Designing a minibinder against an ArnR1-like winged helix-turn-helix protein

A phenylalanine on a helix of the target presents its ring to the binder, at a site that also includes a helical tyrosine and an arginine on a strand. The target is an ArnR1-like winged helix-turn-helix domain-containing protein from a Candidatus Bathyarchaeota archaeon. Every structure and outcome here comes from computation, and none from a laboratory measurement.

Target sequence: MRRSRLEIIRGILETARRGATKTQIVYKSNLNFKLADECLARLLKAGYITVHQGNDGRAQFSTTEKGMSFLIELTRLAKAVDEIMNLEEEDKPVEPVSKLGKSY

Starting binder, 94 residues: MTKKEFKEFAKEFKKEFKKKYPDGIAELDDDILFIEFDNDENGLIVQAFIFPDGTTDYSLFDKETNDLIPPDDPDFQEAAEKVEKLIKEVKKKQ

Here is the predicted structure of the unmutated complex.
Amino acid sequence: MRRSRLEIIRGILETARRGATKTQIVYKSNLNFKLADECLARLLKAGYITVHQGNDGRAQFSTTEKGMSFLIELTRLAKAVDEIMNLEEEDKPVEPVSKLGKSY
Amino acid sequence: MTKKEFKEFAKEFKKEFKKKYPDGIAELDDDILFIEFDNDENGLIVQAFIFPDGTTDYSLFDKETNDLIPPDDPDFQEAAEKVEKLIKEVKKKQ
Repeated sequence: MRRSRLEIIRGILETARRGATKTQIVYKSNLNFKLADECLARLLKAGYITVHQGNDGRAQFSTTEKGMSFLIELTRLAKAVDEIMNLEEEDKPVEPVSKLGKSY
Repeated sequence: MTKKEFKEFAKEFKKEFKKKYPDGIAELDDDILFIEFDNDENGLIVQAFIFPDGTTDYSLFDKETNDLIPPDDPDFQEAAEKVEKLIKEVKKKQ
């Protein structure tokens, strides 16, 4: 299964909303360790997440206000794409067939 | 498993895991024992998340593309069995 960069970034920002360790991000976002390192470094540099040491000394990543704004937009776009991809299944015209036929 | 029992299990698991996969990653993050290794046999990266309640979650990635391998793929099941075997071996030593 191939995931887009946007899906990966959205997953990380969502997971880190209330703080998450790298292991928690890797687990919830389905990333291998190398890809997670690369994504976290880029999100840190762009200001979408911050890092601090938690009580146990492990790094905690937290989505910034900038990251939250971006997450909201990504989520809105993902919902819109899902709605587009489902239109042909949800809003198919109900065509009456003969009085003895079926309509699905 | 208690937190103390899990911590001791994780310590022994890391030791045995590194014997089999010297280049693999093993980290204990509170109550999550995370491992990742290159399954040389099929070009896949194997992840496992081992929890104190006895459950283990797996992820498999194509090494070159980083695409996820679905759980119903025979390669996924084979990799999970390798990790489950090691978990059982370590638990027997407990």

The binder meets the site mainly through four strands. Its Ile25, Phe34 and Glu36 gather around the target's Phe33, its Phe49, Phe51 and Asp57 around the target's Tyr27, and its Leu28 and Asp29 beside the target's Arg58. All replacements are in the binder, and each candidate is compared with the baseline, the best design so far.

Candidate 1. With isoleucine 25 to leucine and glutamine 47 to phenylalanine, predicted binding comes out far weaker than for the baseline. Ile25 originally rests against the target's Phe33, and Gln47 hydrogen-bonds to the backbone of the target's Leu31. A phenylalanine side chain cannot make that bond, which may matter, but the candidate has no reliable pose and neither replacement can be singled out. Both are dropped.

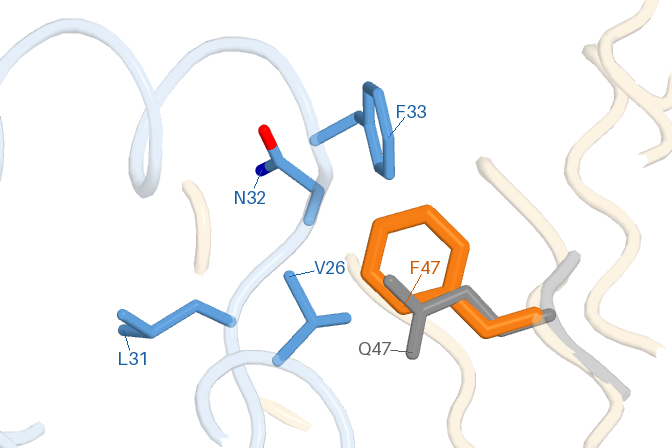
Glutamine 47 to phenylalanine, laid onto the earlier design's pose, with the old side chain gray, the new one orange and the target's Val26, Leu31, Asn32 and Phe33 blue. These views use one predicted model apiece and draw its polar contacts as dashes; a bond that most other predictions lack is treated as absent in the text.

Candidate 2. After isoleucine 32 to asparagine, the binder is predicted to hold on about as tightly as the baseline. Position 32 loses its contact with the target's Thr23, and the binder's Asp29 lets go of the target's Thr21 and Thr23. These contacts appear dispensable here, but with nothing gained, Ile32 stays.

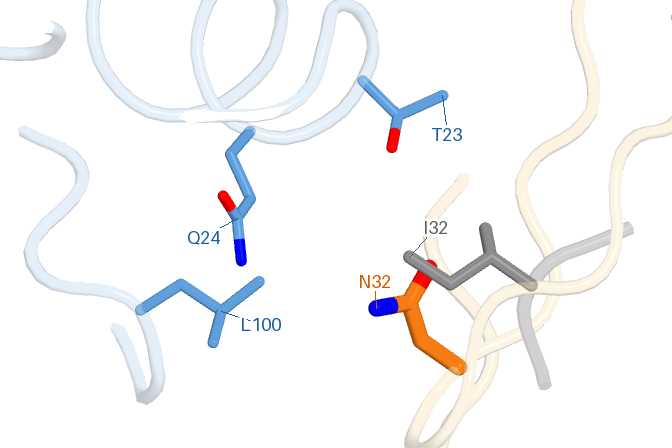
Isoleucine 32 to asparagine, with the target's Thr23 and Gln24.

Candidate 3. For glutamate 36 to glutamine, the prediction is essentially no change in binding. The amide keeps the hydrogen bond to the backbone of the target's Phe33 and still lies against that residue, though no longer against Asn32. The negative charge seems unnecessary. The baseline stands.

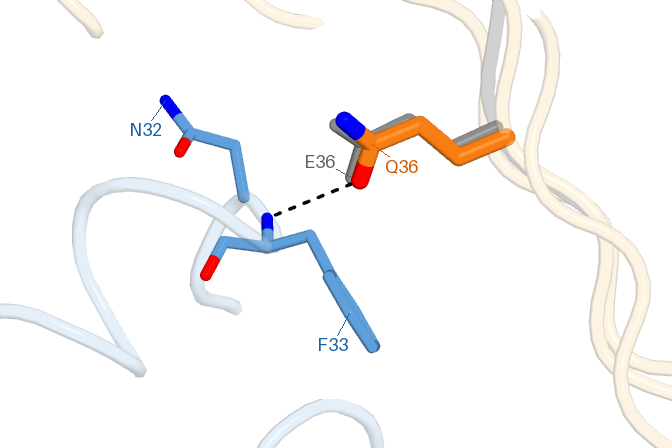
Glutamate 36 to glutamine, with the target's Asn32 and Phe33.

Candidate 4. The binder with glutamate 27 to lysine and aspartate 29 to proline is expected to bind about as avidly as the baseline. Lys27 leans on the target's Phe33, which the glutamate only grazes. Pro29 keeps contact with the target's Thr23 but gives up the hydrogen bond to Thr21 and the salt bridge to Arg58. The binder's Asp30 takes over that bridge, perhaps compensating. Neither replacement is kept.

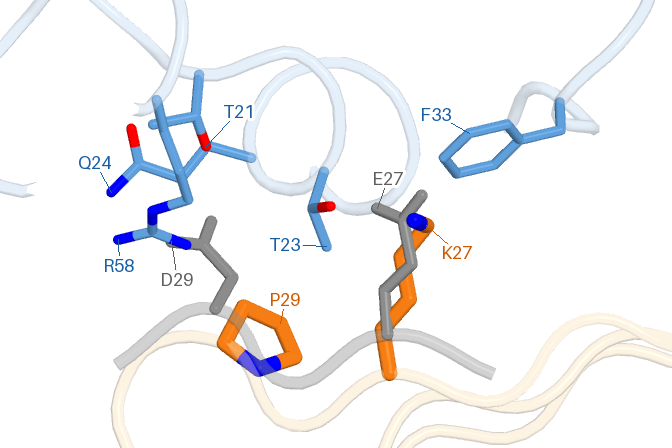
Glutamate 27 to lysine and aspartate 29 to proline, with the target's Thr21, Thr23, Phe33 and Arg58.

Candidate 5. Introducing phenylalanine 17 to leucine and alanine 26 to isoleucine increases predicted affinity. Neither position, in the first helix and first strand respectively, touches the target steadily before or after, so contacts do not explain the gain. Isoleucine suits strands and might steady the binder's fold, but that is conjecture. Both replacements enter the baseline.

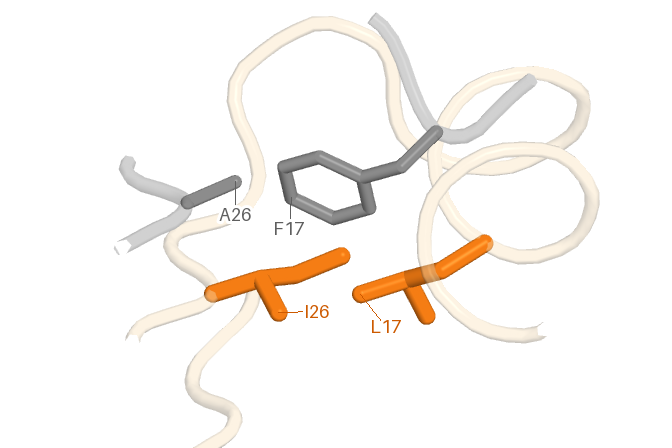
Phenylalanine 17 to leucine and alanine 26 to isoleucine, with no target residue close enough to draw.

Candidate 6. With aspartate 29 to glutamate and phenylalanine 49 to glutamate, computed binding comes out weaker than for the baseline. Glu29 keeps the salt bridge to the target's Arg58 and adds a hydrogen bond to Thr23. Glu49 still meets the target's Tyr27 but loses Val26, and the binder's Phe51 also leaves that tyrosine. Putting a charge on this largely nonpolar patch is a plausible cost, although the pair is not separated. Both are dropped.

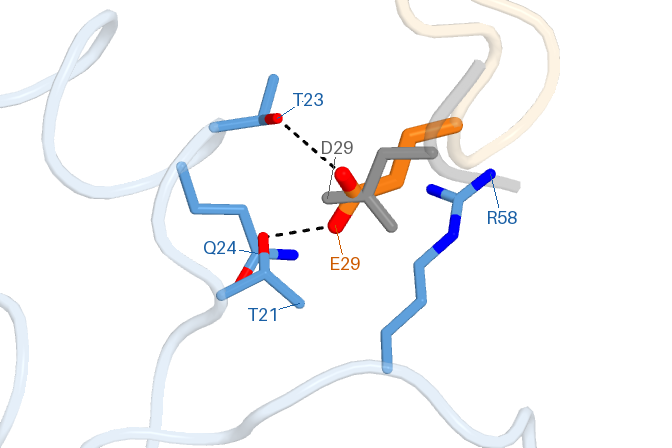
Aspartate 29 to glutamate, with the target's Thr21, Thr23 and Arg58.

Candidate 7. After glutamate 27 to serine and aspartate 57 to isoleucine, the modelled binder holds on more loosely than the baseline. Position 27 makes only glancing contact either way. Ile57 stays against the target's Tyr27 but cannot reproduce the aspartate's hydrogen bond, and the binder's Phe51 again loses that ring. This suggests the tyrosine favors a polar partner, though the serine may contribute. Neither is kept.

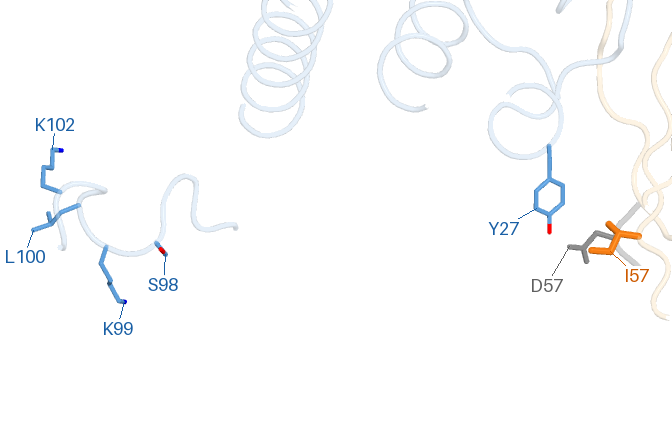
Aspartate 57 to isoleucine, with the target's Tyr27, Ser98, Lys99, Leu100 and Lys102.

Candidate 8. For phenylalanine 34 to alanine, the predicted change in binding is an increase. The large ring on the second strand touches the target's Thr23, Val26 and Phe33, whereas alanine reaches only Phe33. Less contact does better here, possibly because the ring crowds the interface and a methyl group lets the surfaces settle together. Ala34 joins the baseline.

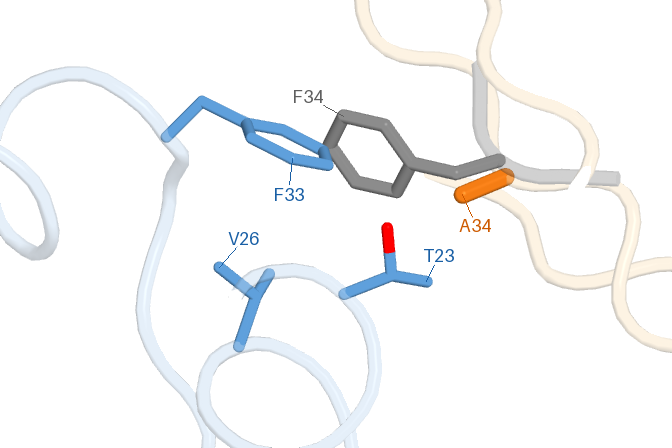
Phenylalanine 34 to alanine, with the target's Thr23, Val26 and Phe33.

Candidate 9. The binder with glutamate 27 to aspartate and asparagine 39 to aspartate is expected to bind more avidly than the baseline. In that baseline, Glu27 lies against the target's Phe33. The shorter Asp27 instead hydrogen-bonds to the target's Thr23 and forms a salt bridge with Arg58. These polar contacts are a likely explanation, but Asp39, which like the asparagine has no steady target contact, cannot be excluded. Both are carried forward.

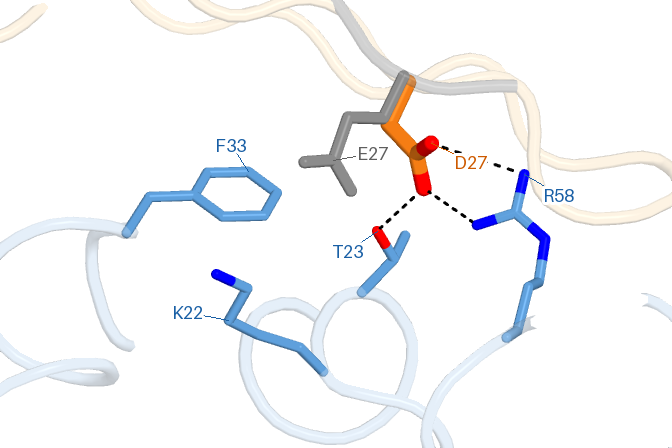
Glutamate 27 to aspartate, with the target's Lys22, Thr23, Phe33 and Arg58.

Candidate 10. Introducing isoleucine 32 to methionine and lysine 85 to glutamine leaves predicted affinity about the same. The flexible methionine settles against the target's Thr23 and Tyr27, which the isoleucine only brushes, yet the fuller contact brings no evident benefit. Position 85, in the second helix, has no lasting target contact in either form. The baseline stands.

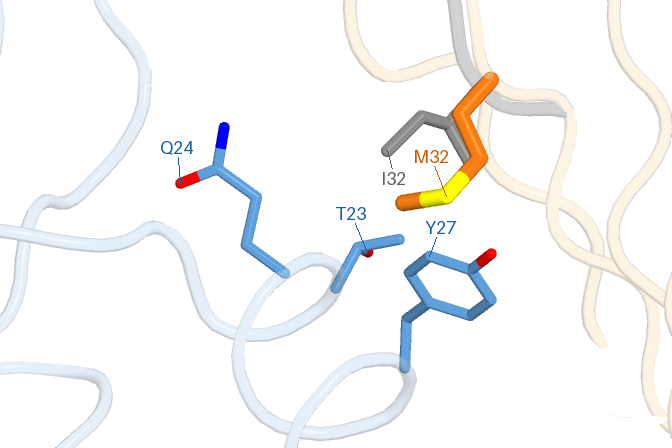
Isoleucine 32 to methionine, with the old binder laid onto the new pose, beside the target's Thr23, Gln24 and Tyr27.

Candidate 11. With alanine 34 to phenylalanine, predicted binding comes out weaker than for the baseline. The restored ring regains the target's Thr23 and Val26 alongside Phe33. This mirrors candidate 8 in a different background and supports the inference that the space suits a small side chain. Ala34 stays.

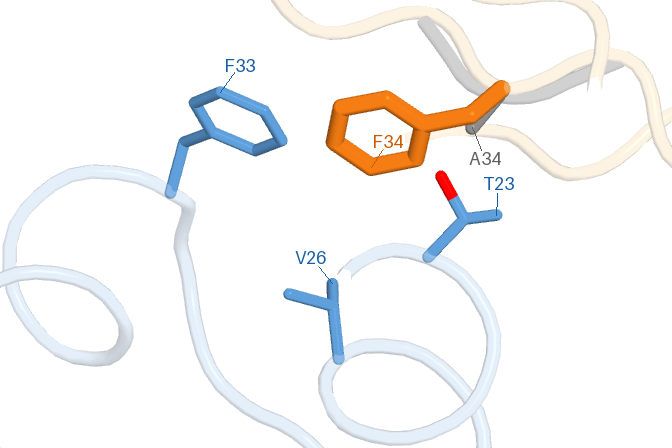
Alanine 34 to phenylalanine, with the target's Thr23, Val26 and Phe33.

Candidate 12. After glutamate 36 to methionine and glutamine 47 to tyrosine, the binder is predicted to hold on far more loosely than the baseline. Met36 loses steady contact with the target. Tyr47 abandons the backbone of the target's Leu31, lies against Val26, Asn32 and Phe33, and takes over the hydrogen bond to the Phe33 backbone. The binder's Ile25 and Ala34 lose that phenylalanine, and its Ile45 loses the target's Asn32. The bulky ring may displace its neighbors, though the methionine could share the blame. Both are dropped.

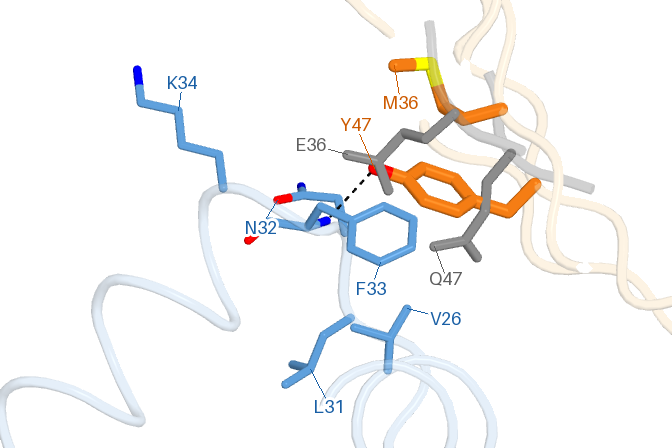
Glutamate 36 to methionine and glutamine 47 to tyrosine, with the target's Val26, Leu31, Asn32 and Phe33.

Candidate 13. For isoleucine 32 to methionine with alanine 48 to leucine, the predicted change in binding is a decrease. Met32 again meets the target's Thr23 and Tyr27. Position 48 has no steady target contact either way, but the adjacent Phe49 loses the target's Val26. Since candidate 10 tolerates the methionine, leucine is the likelier cause, perhaps by distorting the third strand. Neither is kept.

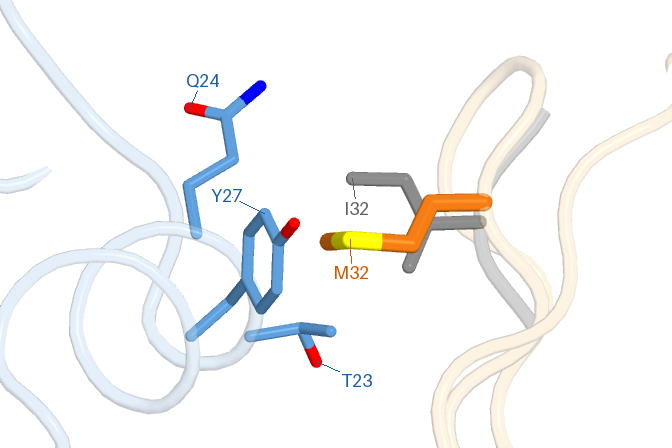
Isoleucine 32 to methionine, with the target's Thr23, Gln24 and Tyr27.

Candidate 14. The binder with leucine 28 to phenylalanine and aspartate 38 to glutamine is expected to bind far less avidly than the baseline. Position 28 keeps its backbone hydrogen bond to the target's Arg58, and position 38 remains without steady contact. However, the binder's Asp27 loses its salt bridge to that arginine, while Asp30 gains one. The larger ring may disturb the first strand, but these shifts do not clearly explain so large a loss. Both are dropped.

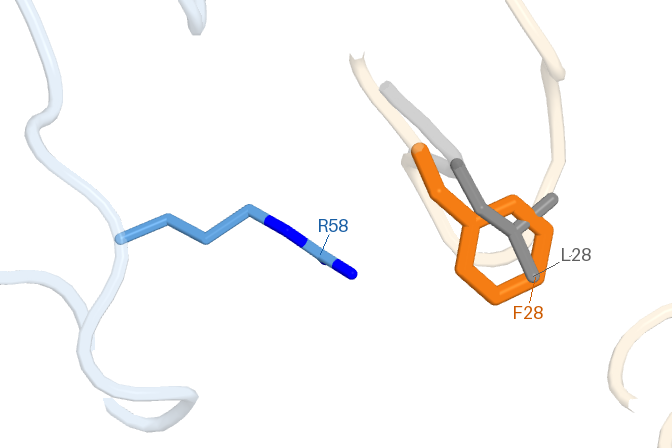
Leucine 28 to phenylalanine, with the target's Arg58.

Candidate 15. Introducing lysine 20 to arginine leaves computed affinity essentially unchanged. The replacement preserves a positive charge in the first helix, where neither side chain steadily touches the target. Lys20 stays.

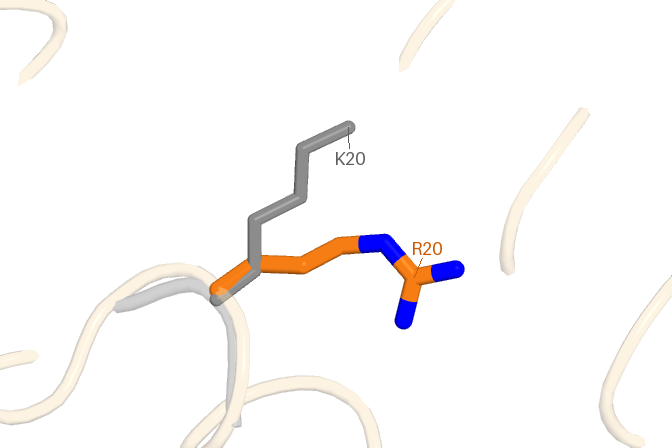
Lysine 20 to arginine, with no target residue close enough to draw.

Candidate 16. With isoleucine 32 to methionine and lysine 92 to glutamate, predicted binding comes out about equal to the baseline's. Met32 once more lies against the target's Thr23 and Tyr27 to no clear advantage, and the charge reversal in the second helix makes no lasting target contact. Neither is kept.

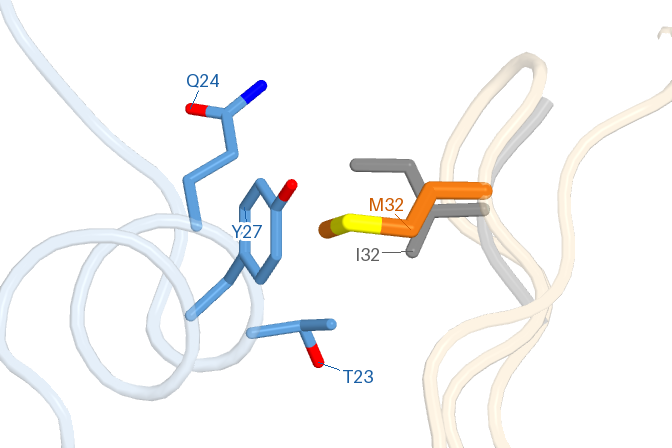
Isoleucine 32 to methionine, with the target's Thr23, Gln24 and Tyr27.

Candidate 17. After phenylalanine 51 to tryptophan, the modelled binder holds on about as tightly as the baseline. Both rings rest against the target's Tyr27, so there seems to be room for a larger aromatic but no reward for it. Phe51 stays.

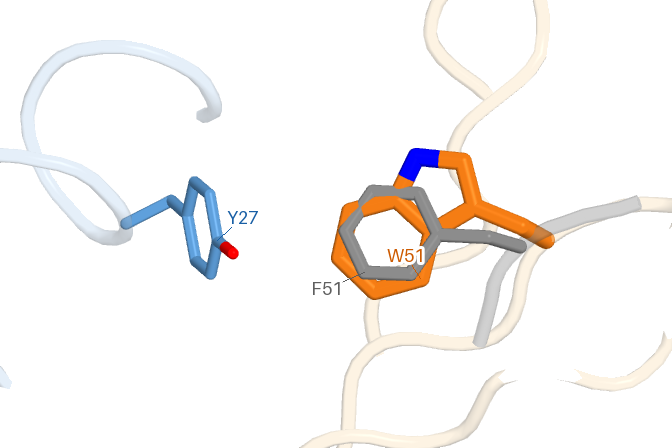
Phenylalanine 51 to tryptophan, with the target's Tyr27.

Candidate 18. For glutamate 36 to glutamine, now in a later baseline, the prediction is again essentially no change in binding. Glutamine keeps the contacts with the target's Asn32 and Phe33, including the bond to the latter's backbone. Hydrogen bonding probably matters more here than charge. Glu36 stays.

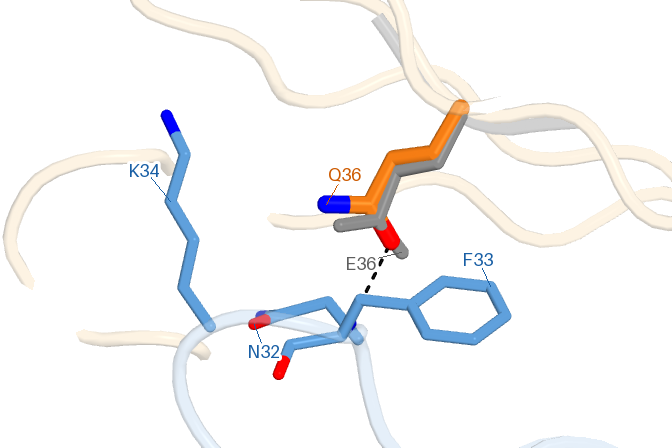
Glutamate 36 to glutamine, with the target's Asn32, Phe33 and Lys34.

The best design overall is candidate 9, which differs from the start by Leu17, Ile26, Asp27, Ala34 and Asp39. Its predicted binding is far stronger than the starting binder's, and its interface is modelled with confidence.

Final binder: MTKKEFKEFAKEFKKELKKKYPDGIIDLDDDILAIEFDDDENGLIVQAFIFPDGTTDYSLFDKETNDLIPPDDPDFQEAAEKVEKLIKEVKKKQ

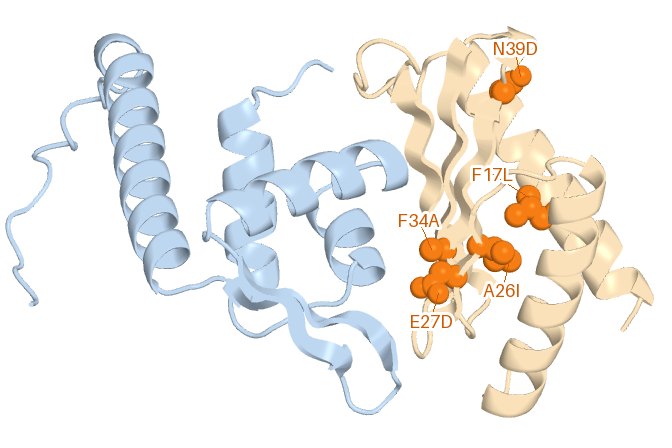
The whole final complex, with the target pale blue, the binder pale orange and the side chains that differ from the start as orange spheres.

Around the target's Phe33, the predictions favor a small side chain at binder position 34, the best-isolated lesson here, alongside nonpolar Ile25 and a glutamate or glutamine at 36 to bond with the target's backbone. Around the target's Val26 and Tyr27, they favor aromatics at 49 and 51 and the hydrogen-bonding Asp57. Near the target's Thr23 and Arg58, they favor aspartate at 27, supported by the Leu28 backbone and Asp29, while position 32 is tolerant. Gln47 bonds to the backbone of the target's Leu31, and the binder's Ile45, Phe61 and loop residues 66 to 68 complete the interface around the target's Asn32 and amino terminus.

The predictions argue against phenylalanine at binder position 34. More tentatively, because each comes paired with another replacement, they also argue against an aromatic at 47 or 28, leucine at 48, a negative charge at 49, and a side chain that cannot hydrogen-bond at 36 or 57.